Side-chain changes in a nanobody directed at an Hpt domain

The target is an Hpt domain-containing protein from a Pseudomonadota bacterium. The binder is a nanobody (VHH) of 125 residues. All structures and binding effects described here are computed, and none has been measured.

Target sequence: MEVAMALPRSHNVVEVSEATKKRYLKNLAEQILNLRRAMEKSDFATVREICHRVRGSASLFGLRDLGDACRETEEACLENKPEGIVQGFQVIEVIVSRNSGHAEA

Starting nanobody sequence: QVQLVESGGGSVQAGGSLRLSCAASGSTSRLYALGWFRQAPGKEREGVAALNRLVSKTYYADSVKGRFTVSLDNAKNTVYLQMNSLKPEDTALYYCAATTSFNLGKFKPENIAYWGQGTQVTVSA

In silico complex, binder last:
């Protein structure tokens, strides 16, 4: 799911309401479950697709480290480097968990 | 920008220990891996140890495994290298290094975004 583009003179980060960000983070947690399932099956095409989609939305919500992790994980998928894919997934999980904890709390 | 400042080098007898420190300052939020390289006279710069800032992953060169330990103090933005059981072949200029990649398989000179000036370690027989 793609979030609407920013207001005038925005670059890659937009100002969004706290409610919208909380909804995004909840949807993101669901995407990470799908990412985990794909990882468990070594379905790296699906891993790449999810990372590409999350990469696009992460910048809109100011989650630069998430965007970077998704980009590098997507690159590892393209290079068929499983160790890089696993490390990328672990980093993505940590980032999402930290931000979901903020949203829950 | 980012500045990396090493300290803790010096001279020690074989079998001794040294601890290197590297303080990172500036725009450090995208430095996802930090670690150490070394360069002996007439040799190419080689990776020694590195760690992923976000997860508990480390890398060590085979020649230092079991003797060297890399660690990070996130509050101080400081990476350490504890060097035990030092050998004359560990003599080198040691460089702190940081990269925007969290993949430790890519912790190689061509992927390093920032380098420190180096600190000399000399191990006498």
């Amino acid at each position: 799911m793609e979030v609407a583009m920013a207001l005038p003179r925005s670059h890659n980060v937009v100002e969004v309401s706290e409610a919208t960000k909380k909804r995004y983070l909840k949807n993101l947690a669901e995407q990470i479950l799908n990412l985990r399932r794909a990882m468990e099956k070594s379905d790296f095409a699906t891993v790449r697709e999810i990372c590409h989609r999350v990469r696009g939305s992460a910048s809109l919500f100011g989650l630069r480290d998430l965007g970077d992790a998704c980009r590098e994980t997507e690159e590892a998928c393209l290079e068929n480097k499983p160790e890089g894919i696993v490390q990328g997934f672990q980093v993505i999980e940590v980032i999402v968990s930290r931000n979901s904890g903020h949203a829950e709390a | 920008q980012v500045q990396l400042v090493e300290s803790g080098g010096g001279s020690v007898q074989a079998g001794g220990s040294l601890r290197l420190s590297c303080a990172a300052s500036g725009s450090t939020s995208r430095l996802y891996a930090l670690g150490w390289f070394r360069q002996a006279p007439g040799k190419e710069r080689e990776g020694v140890a590195a760690l992923n800032r976000l997860v508990s992953k480390t890398y060590y060169a085979d020649s230092v495994k079991g003797r060297f330990t890399v660690s990070l103090d996130n509050a101080k933005n400081t990476v350490y290298l504890q060097m035990n059981s030092l050998k004359p072949e560990d003599t080198a200029l040691y460089y702190c290094a940081a990269t925007t990649s969290f993949n430790l398989g890519k912790f190689k000179p061509e992927n390093i975004a920032y380098w420190g000036q180096g600190t000399q370690v000399t191990v006498s027989a």

The site lies on the target's helices. One stretch presents the charged residues Arg64, Asp65, Asp68 and Glu72, along with Ala69 and Thr73. Another presents Gly84, Gln87, Gly88 and Gln90, the nonpolar Val91, Val94 and Ile95, and Arg98. Residues are numbered sequentially along each chain, without an antibody numbering scheme.

Every change is made in the binder. Each variant is built from and compared with the best design so far, called the reference, which at first is the starting nanobody.

1. There is reason to expect that Tyr32Phe makes binding neither stronger nor weaker. In CDR1, Tyr32 rests against the target's Asp65 and Asp68 and hydrogen bonds to Asp68. Phenylalanine lacks the hydroxyl and gives up that bond, but its ring touches both aspartates and also reaches Ala69, Val91 and Ile95. Elsewhere, binder Leu54 gains contact with Val94 and binder Phe102 with Gln87, while the backbone of binder Leu104 loses its hydrogen bond to Gln87. The added packing may roughly offset the lost bonds. The reference is unchanged.

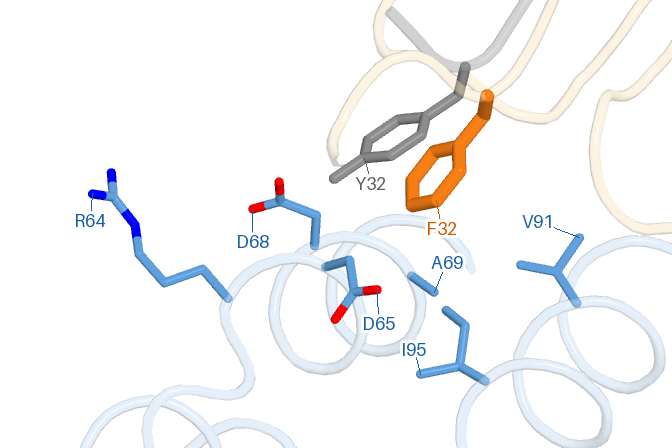
Tyr32Phe with target Asp65, Asp68, Ala69, Val91 and Ile95, showing the old side chain in gray, the new one in orange and the target's residues in blue. In every panel, a dashed line is a polar contact in that particular model; the text follows the consensus of the predictions, so the two can differ.

2. The model suggests that Arg30Trp together with Asn103Gln leaves affinity far lower than before. Arg30, in CDR1, lies against the target's Arg64 and forms a salt bridge with Asp68, although it sits near the like charges of Arg64 and Arg71. Asn103, in CDR3, only grazes Glu72, Gly84 and Gln87. The variant cannot be placed reliably on the target. Loss of the salt bridge is a plausible cause, since tryptophan is uncharged, but the two effects cannot be separated. Neither change is kept.

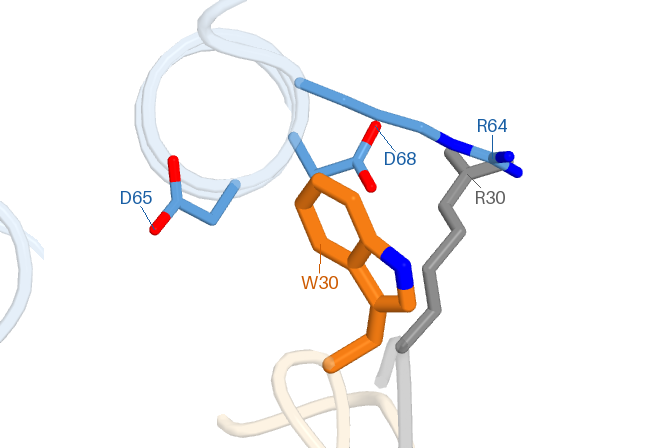
Arg30Trp with target Arg64, Asp65 and Asp68.

3. When Ser101Arg and Gly105Thr are introduced into CDR3, predicted binding holds steady. Ser101 hydrogen bonds to the target's Glu72, whereas arginine lies along Glu72 and forms salt bridges with it and Glu75. Gly105 scarcely meets Gln87, and threonine in its place touches Glu83. Binder Phe102 also gains contact with Asp65, and binder Asn103 bonds to the backbone of Gly84. These additions bring no net benefit, perhaps because exposed charges must shed water to pair and a long side chain must give up freedom. The reference stands.

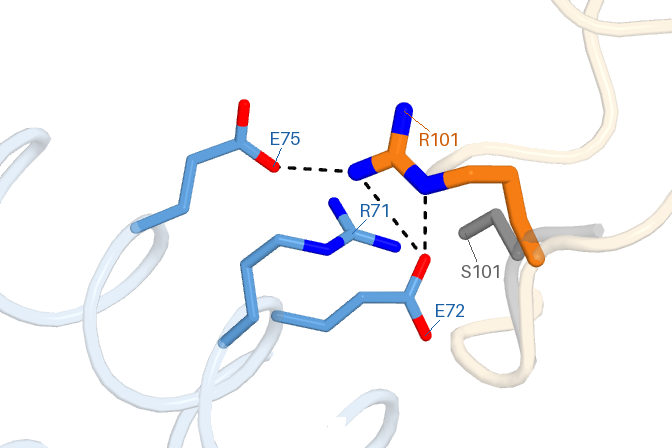
Ser101Arg with target Arg71, Glu72 and Glu75.

4. The binder is altered by Arg30Ser and Phe102Leu, and its modelled grip is thereby greatly loosened. In the reference, Phe102 of CDR3 lies against the target's Asp68, Ala69 and Val91, and its backbone hydrogen bonds to Glu72. Leucine is nonpolar too but lacks the broad, flat ring, and serine cannot reproduce the salt bridge from Arg30 to Asp68. No dependable arrangement of the complex emerges. Either loss could be responsible, and both changes are discarded.

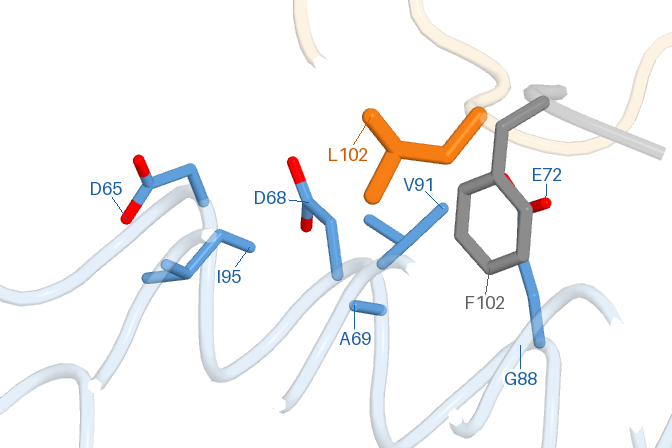
Phe102Leu with target Asp68, Ala69, Glu72 and Val91.

5. With Leu104Ala, predicted binding goes down. This CDR3 residue meets the target through a backbone hydrogen bond to Gln87, which alanine could in principle also make. Yet the variant's position on the target becomes uncertain. The contacts do not explain this, though the leucine side chain may help hold the loop in shape. Leu104 stays.

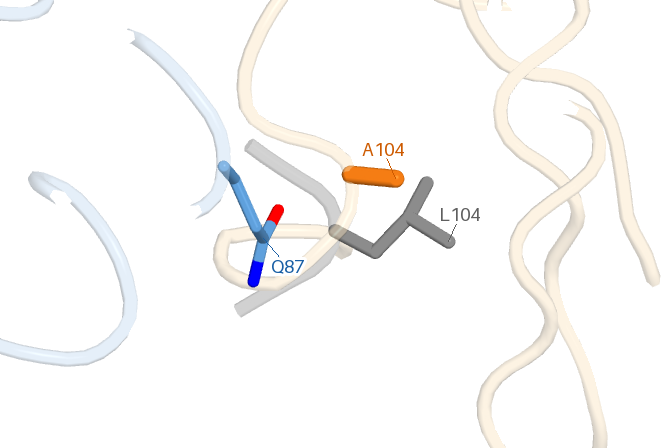
Leu104Ala with target Gln87.

6. Computed binding by the Ile112Val variant resembles that of the reference. Position 112 belongs to CDR3, but neither residue makes lasting contact with the target. Removing one methyl group away from the interface appears to matter little in this setting, and the change is not adopted.

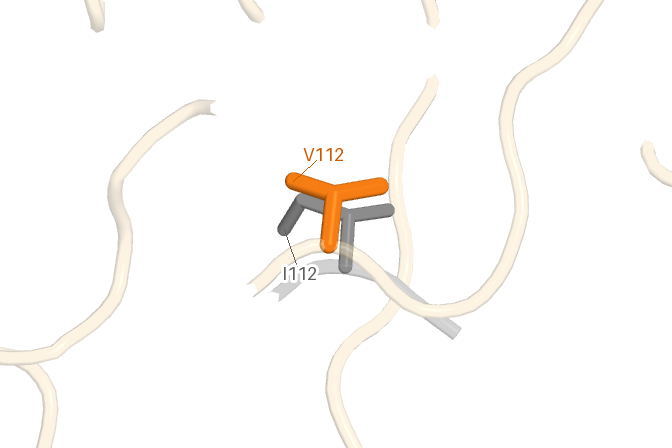
Ile112Val, with no target residue near enough to be drawn.

7. There is reason to expect that Tyr32Thr with Leu104Phe makes binding much weaker. Threonine has a hydroxyl but is probably too short to stand in for Tyr32 against the target's Asp65 and Asp68. Phenylalanine adds bulk at position 104, where the binder's backbone bonds to Gln87. The model finds no convincing fit, and this variant alone cannot show which change is at fault. Both are set aside.

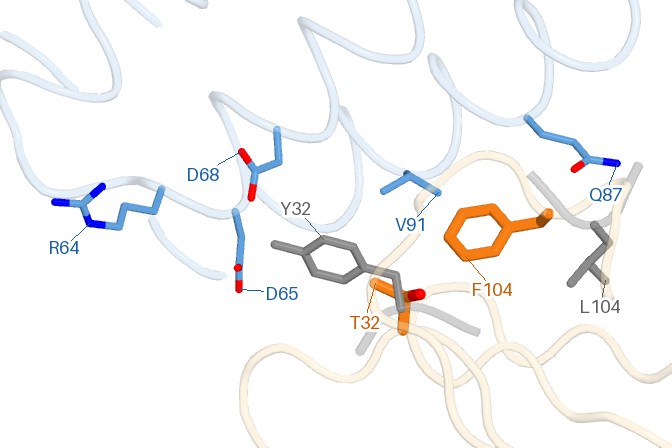
Leu104Phe and Tyr32Thr with target Asp65, Asp68, Gln87 and Val91.

8. The model suggests that Tyr32Thr alone leaves affinity far lower than before. The tyrosine's contacts with the target's Asp65 and Asp68 give way to a complex with no well-defined geometry. This change is enough to account for the previous result, so the effect of Leu104Phe remains unknown. Because phenylalanine is tolerated here and threonine is not, the ring seems to matter more than the hydroxyl. The reference keeps Tyr32.

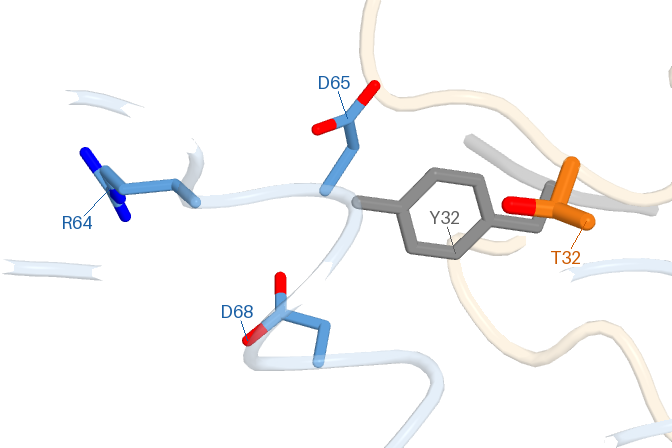
Tyr32Thr with target Arg64, Asp65 and Asp68.

9. When Leu54Val is introduced into CDR2, predicted binding improves. Leu54 touches the target's Ile95. Valine instead settles against Val91 and Val94, and its backbone forms a hydrogen bond to Arg98. The shorter side chain still suits this nonpolar patch and probably lets the loop approach closely enough for the main chain to take part. This variant becomes the reference.

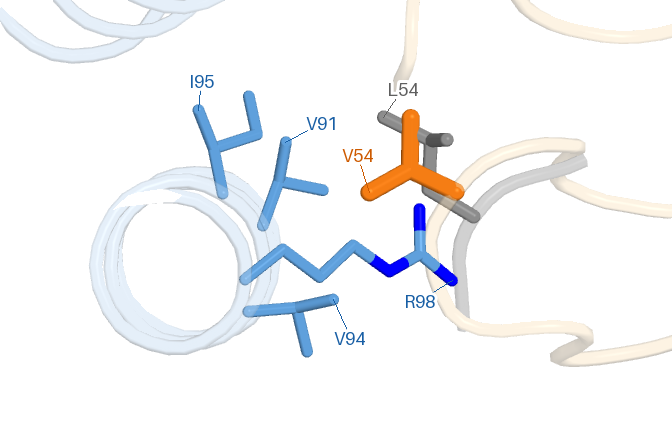
Leu54Val with target Val91, Val94, Ile95 and Arg98.

10. The binder is next altered by Tyr32Phe and Ile112Val together, and its modelled grip is tightened. Phe32 again trades the hydrogen bond to the target's Asp68 for added contact with Ala69, Val91 and Ile95, while Val112 stays clear of the target. Binder Val55 gains Gln90 and loses Val94, and binder Phe102 gains Gln87 and Gly88 and loses Asp68. Each change was neutral in the starting design, so the benefit may depend on their combination or on Val54, which touches the same nonpolar patch as Phe32. Both are carried into the new reference.

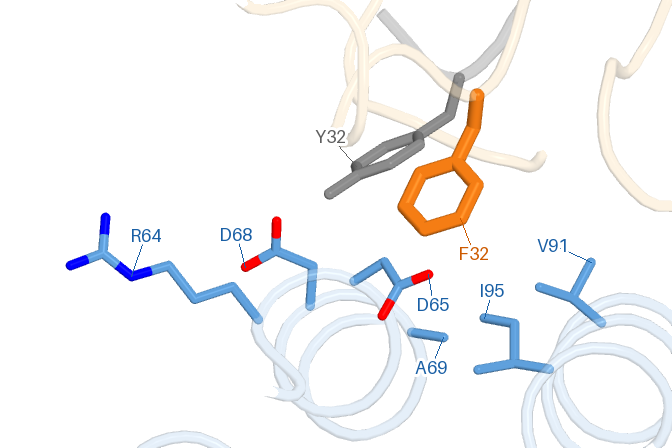
Tyr32Phe with target Asp65, Asp68, Ala69, Val91 and Ile95.

11. With Ser101Asn and Phe102Lys, predicted binding goes down sharply. Ser101 hydrogen bonds to the target's Glu72, and Phe102 now lies among Ala69, Glu72, Gln87, Gly88 and Val91, with its backbone also bonded to Glu72. The variant has no trustworthy placement. Although acidic residues are nearby, lysine would bring a charge into a largely uncharged space that the ring fills, which is a likely cost. The asparagine may contribute as well, and neither change is retained.

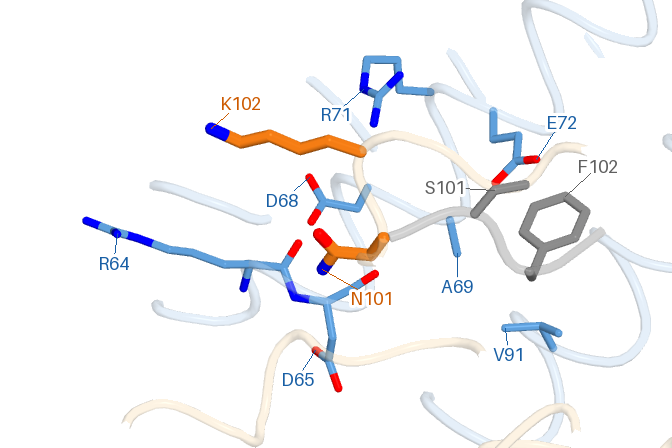
Phe102Lys and Ser101Asn, laid onto the earlier design's pose, with target Asp68, Ala69, Glu72 and Val91.

12. Computed binding by the Phe32Trp variant trails far behind that of the reference. Phe32 touches the target's Asp65, Asp68, Ala69, Val91 and Ile95, but tryptophan keeps only Asp65 and Ile95. A hydrogen bond that the reference makes from binder Asn103 to Gln87 also disappears. The double ring is probably too large to seat in the same space. Taken with the threonine result, this points to a site sized for one six-membered ring, and Phe32 stays.

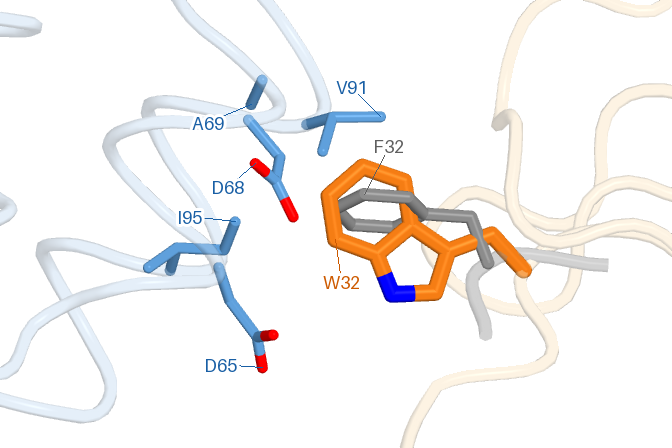
Phe32Trp with target Asp65, Asp68, Ala69, Val91 and Ile95.

13. There is reason to expect that Asn52Gln makes binding stronger. The change lengthens a CDR2 side chain by one methylene group while keeping its amide. Both residues only brush the target's Val91, so the contacts do not account for the gain. Gln52 joins the reference.

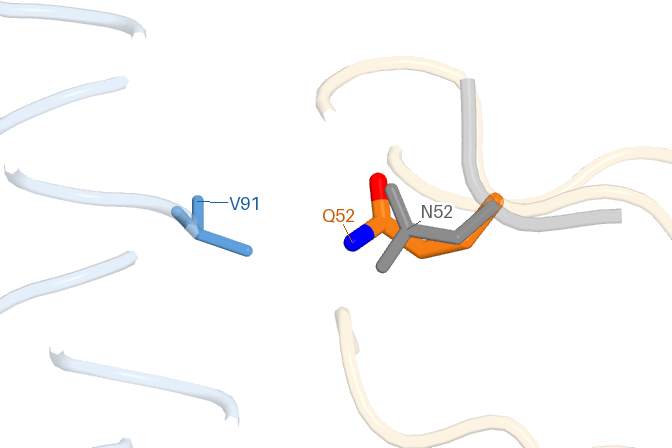
Asn52Gln with target Val91.

14. The model suggests that Lys106His leaves affinity lower than before. Lys106, in CDR3, pairs with the target's Glu79 in the starting design but forms a salt bridge with Glu72 in the present reference. Histidine hardly reaches Glu72. It is shorter and mostly uncharged at neutral pH, so loss of the charge pair is the likely explanation. Lysine is retained.

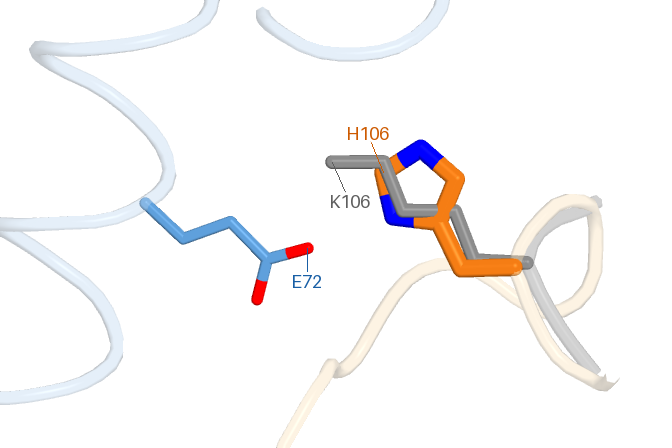
Lys106His with target Glu72.

15. When Thr100His is introduced into CDR3, predicted binding holds steady. Threonine and histidine each make only glancing contact with the target's Glu72. The position appears peripheral enough to accept a larger side chain without profiting from it. The reference keeps Thr100.

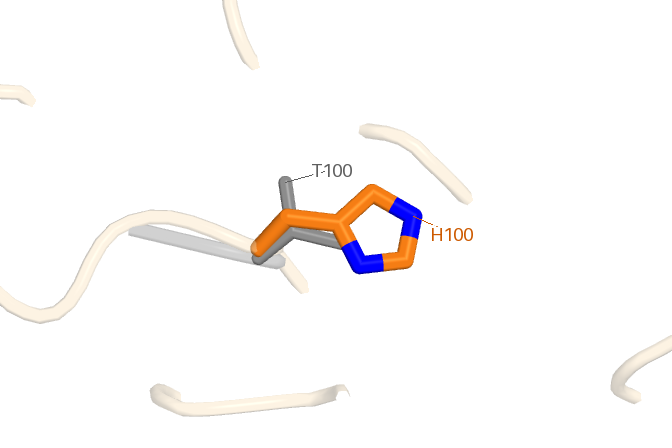
Thr100His, with no target residue near enough to be drawn.

16. The binder is altered by Ser101Tyr and Phe102Tyr, and its modelled grip is greatly loosened. Tyr101 leans on the target's Glu72 without the hydrogen bond that serine makes. Tyr102 keeps the backbone bond to Glu72 and touches Glu72 and Val91, but loses Ala69, Gln87 and Gly88. Binder Asn103 gains a backbone bond to Glu72 while losing its bond to Gln87. The link from binder Val54 to Arg98 and the salt bridge from binder Lys106 to Glu72 also break. Such widespread losses suggest that the added bulk displaces the binder, though neither tyrosine can be singled out. Both are dropped.

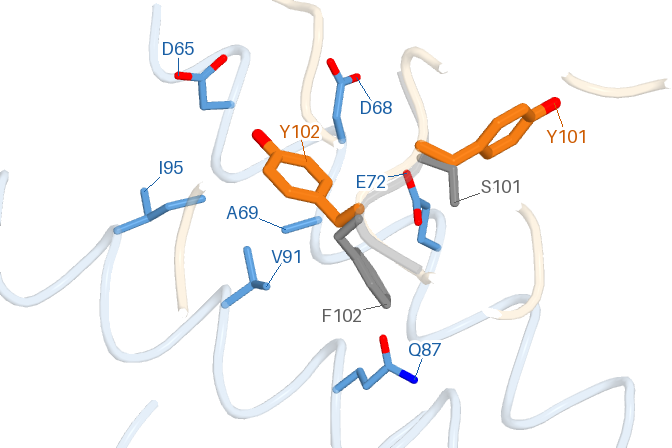
Phe102Tyr and Ser101Tyr with target Ala69, Glu72, Gln87 and Val91.

17. With Val54Phe and Leu104Phe, predicted binding goes down steeply. Val54 fits against the target's Val91 and Val94 with its backbone bonded to Arg98, whereas Leu104 at this stage only skims Gln87. The model cannot settle on a binding geometry. A ring at position 54 could crowd out the close approach that valine allows, but the change at 104 may also do harm. The reference is unchanged.

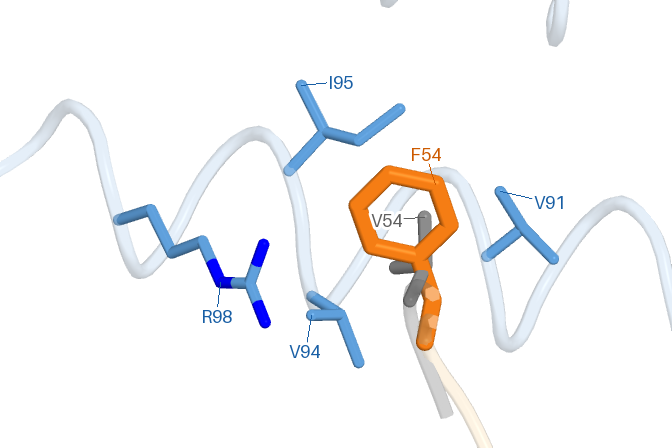
Val54Phe with target Val91, Val94, Ile95 and Arg98.

18. Computed binding by the variant carrying Ala33Ile and Ser101Thr surpasses that of the reference. Position 33, in CDR1, has no persistent contact with the target before or after the change. Thr101 preserves serine's hydrogen bond to the target's Glu72, and the backbone of binder Leu104 regains its bond to Gln87. Both new side chains branch close to the backbone and may steady the loops, but their contributions cannot be told apart. Both enter the reference.

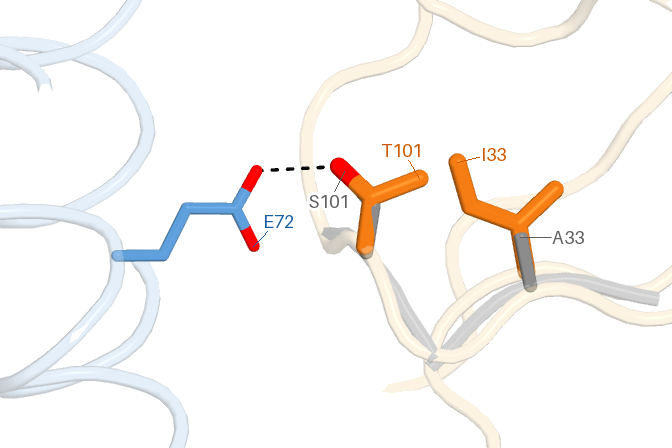
Ser101Thr and Ala33Ile with target Glu72.

19. There is reason to expect that Val54Ile makes binding much weaker. Isoleucine keeps valine's contacts with the target's Val91 and Val94, as well as the backbone bond to Arg98. The visible loss is at binder Phe32, which no longer touches Ala69 or Val91. One extra methyl group may be enough to shift the neighboring ring off the patch that the two residues share. This fits the earlier preference for valine over leucine, and Val54 is kept.

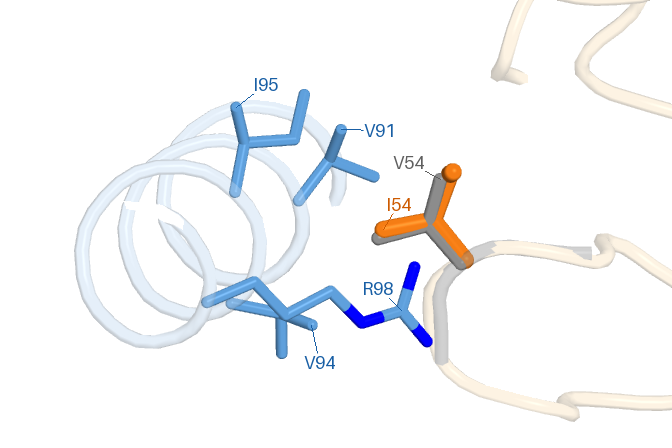
Val54Ile with target Val91, Val94, Ile95 and Arg98.

The best design is variant 18, which carries Tyr32Phe, Ala33Ile, Asn52Gln, Leu54Val, Ser101Thr and Ile112Val. It is predicted to bind far better than the starting nanobody, and its interface is modelled with confidence.

Final nanobody sequence: QVQLVESGGGSVQAGGSLRLSCAASGSTSRLFILGWFRQAPGKEREGVAALQRVVSKTYYADSVKGRFTVSLDNAKNTVYLQMNSLKPEDTALYYCAATTTFNLGKFKPENVAYWGQGTQVTVSA

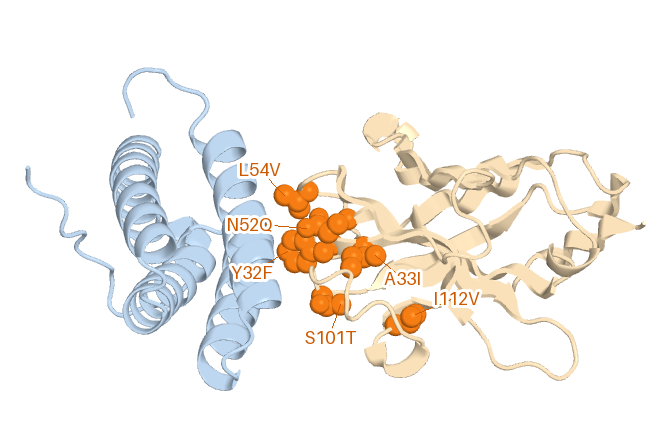
The whole final complex, with the target in pale blue, the binder in pale orange and the side chains that differ from the start as orange spheres.

For this target, the predictions favor closely fitted nonpolar side chains around its Ala69, Val91, Val94 and Ile95. Binder position 32 is best served by a single aromatic ring, with phenylalanine in the best design. Position 54 favors the compact valine, whose backbone reaches Arg98, and binder Val55 beside it covers Gln90 and Val91. Binder Phe102 spans the space from Ala69 and Glu72 to Gln87, Gly88 and Val91. Every variant that replaces it fares much worse in the model, although each carries a second change.

Around this core, the predictions favor keeping polar partners for the target's Asp68, Glu72 and Gln87. Arg30 supplies a positive charge to Asp68, though it too is only replaced alongside other changes. Glu72 pairs with the charge of Lys106, a small hydroxyl side chain at 101 and the backbone of Phe102. Gln87 bonds to Asn103 and the backbone of Leu104. Gln52 and the accompanying Ile33 and Val112 are worth retaining, even though direct contacts reveal no role for them.

The predictions argue against threonine or tryptophan at 32, side chains larger than valine at 54, alanine at 104 and histidine at 106. They show no gain from the variant that adds salt bridges at 101, and they favor small adjustments of fit over added bulk.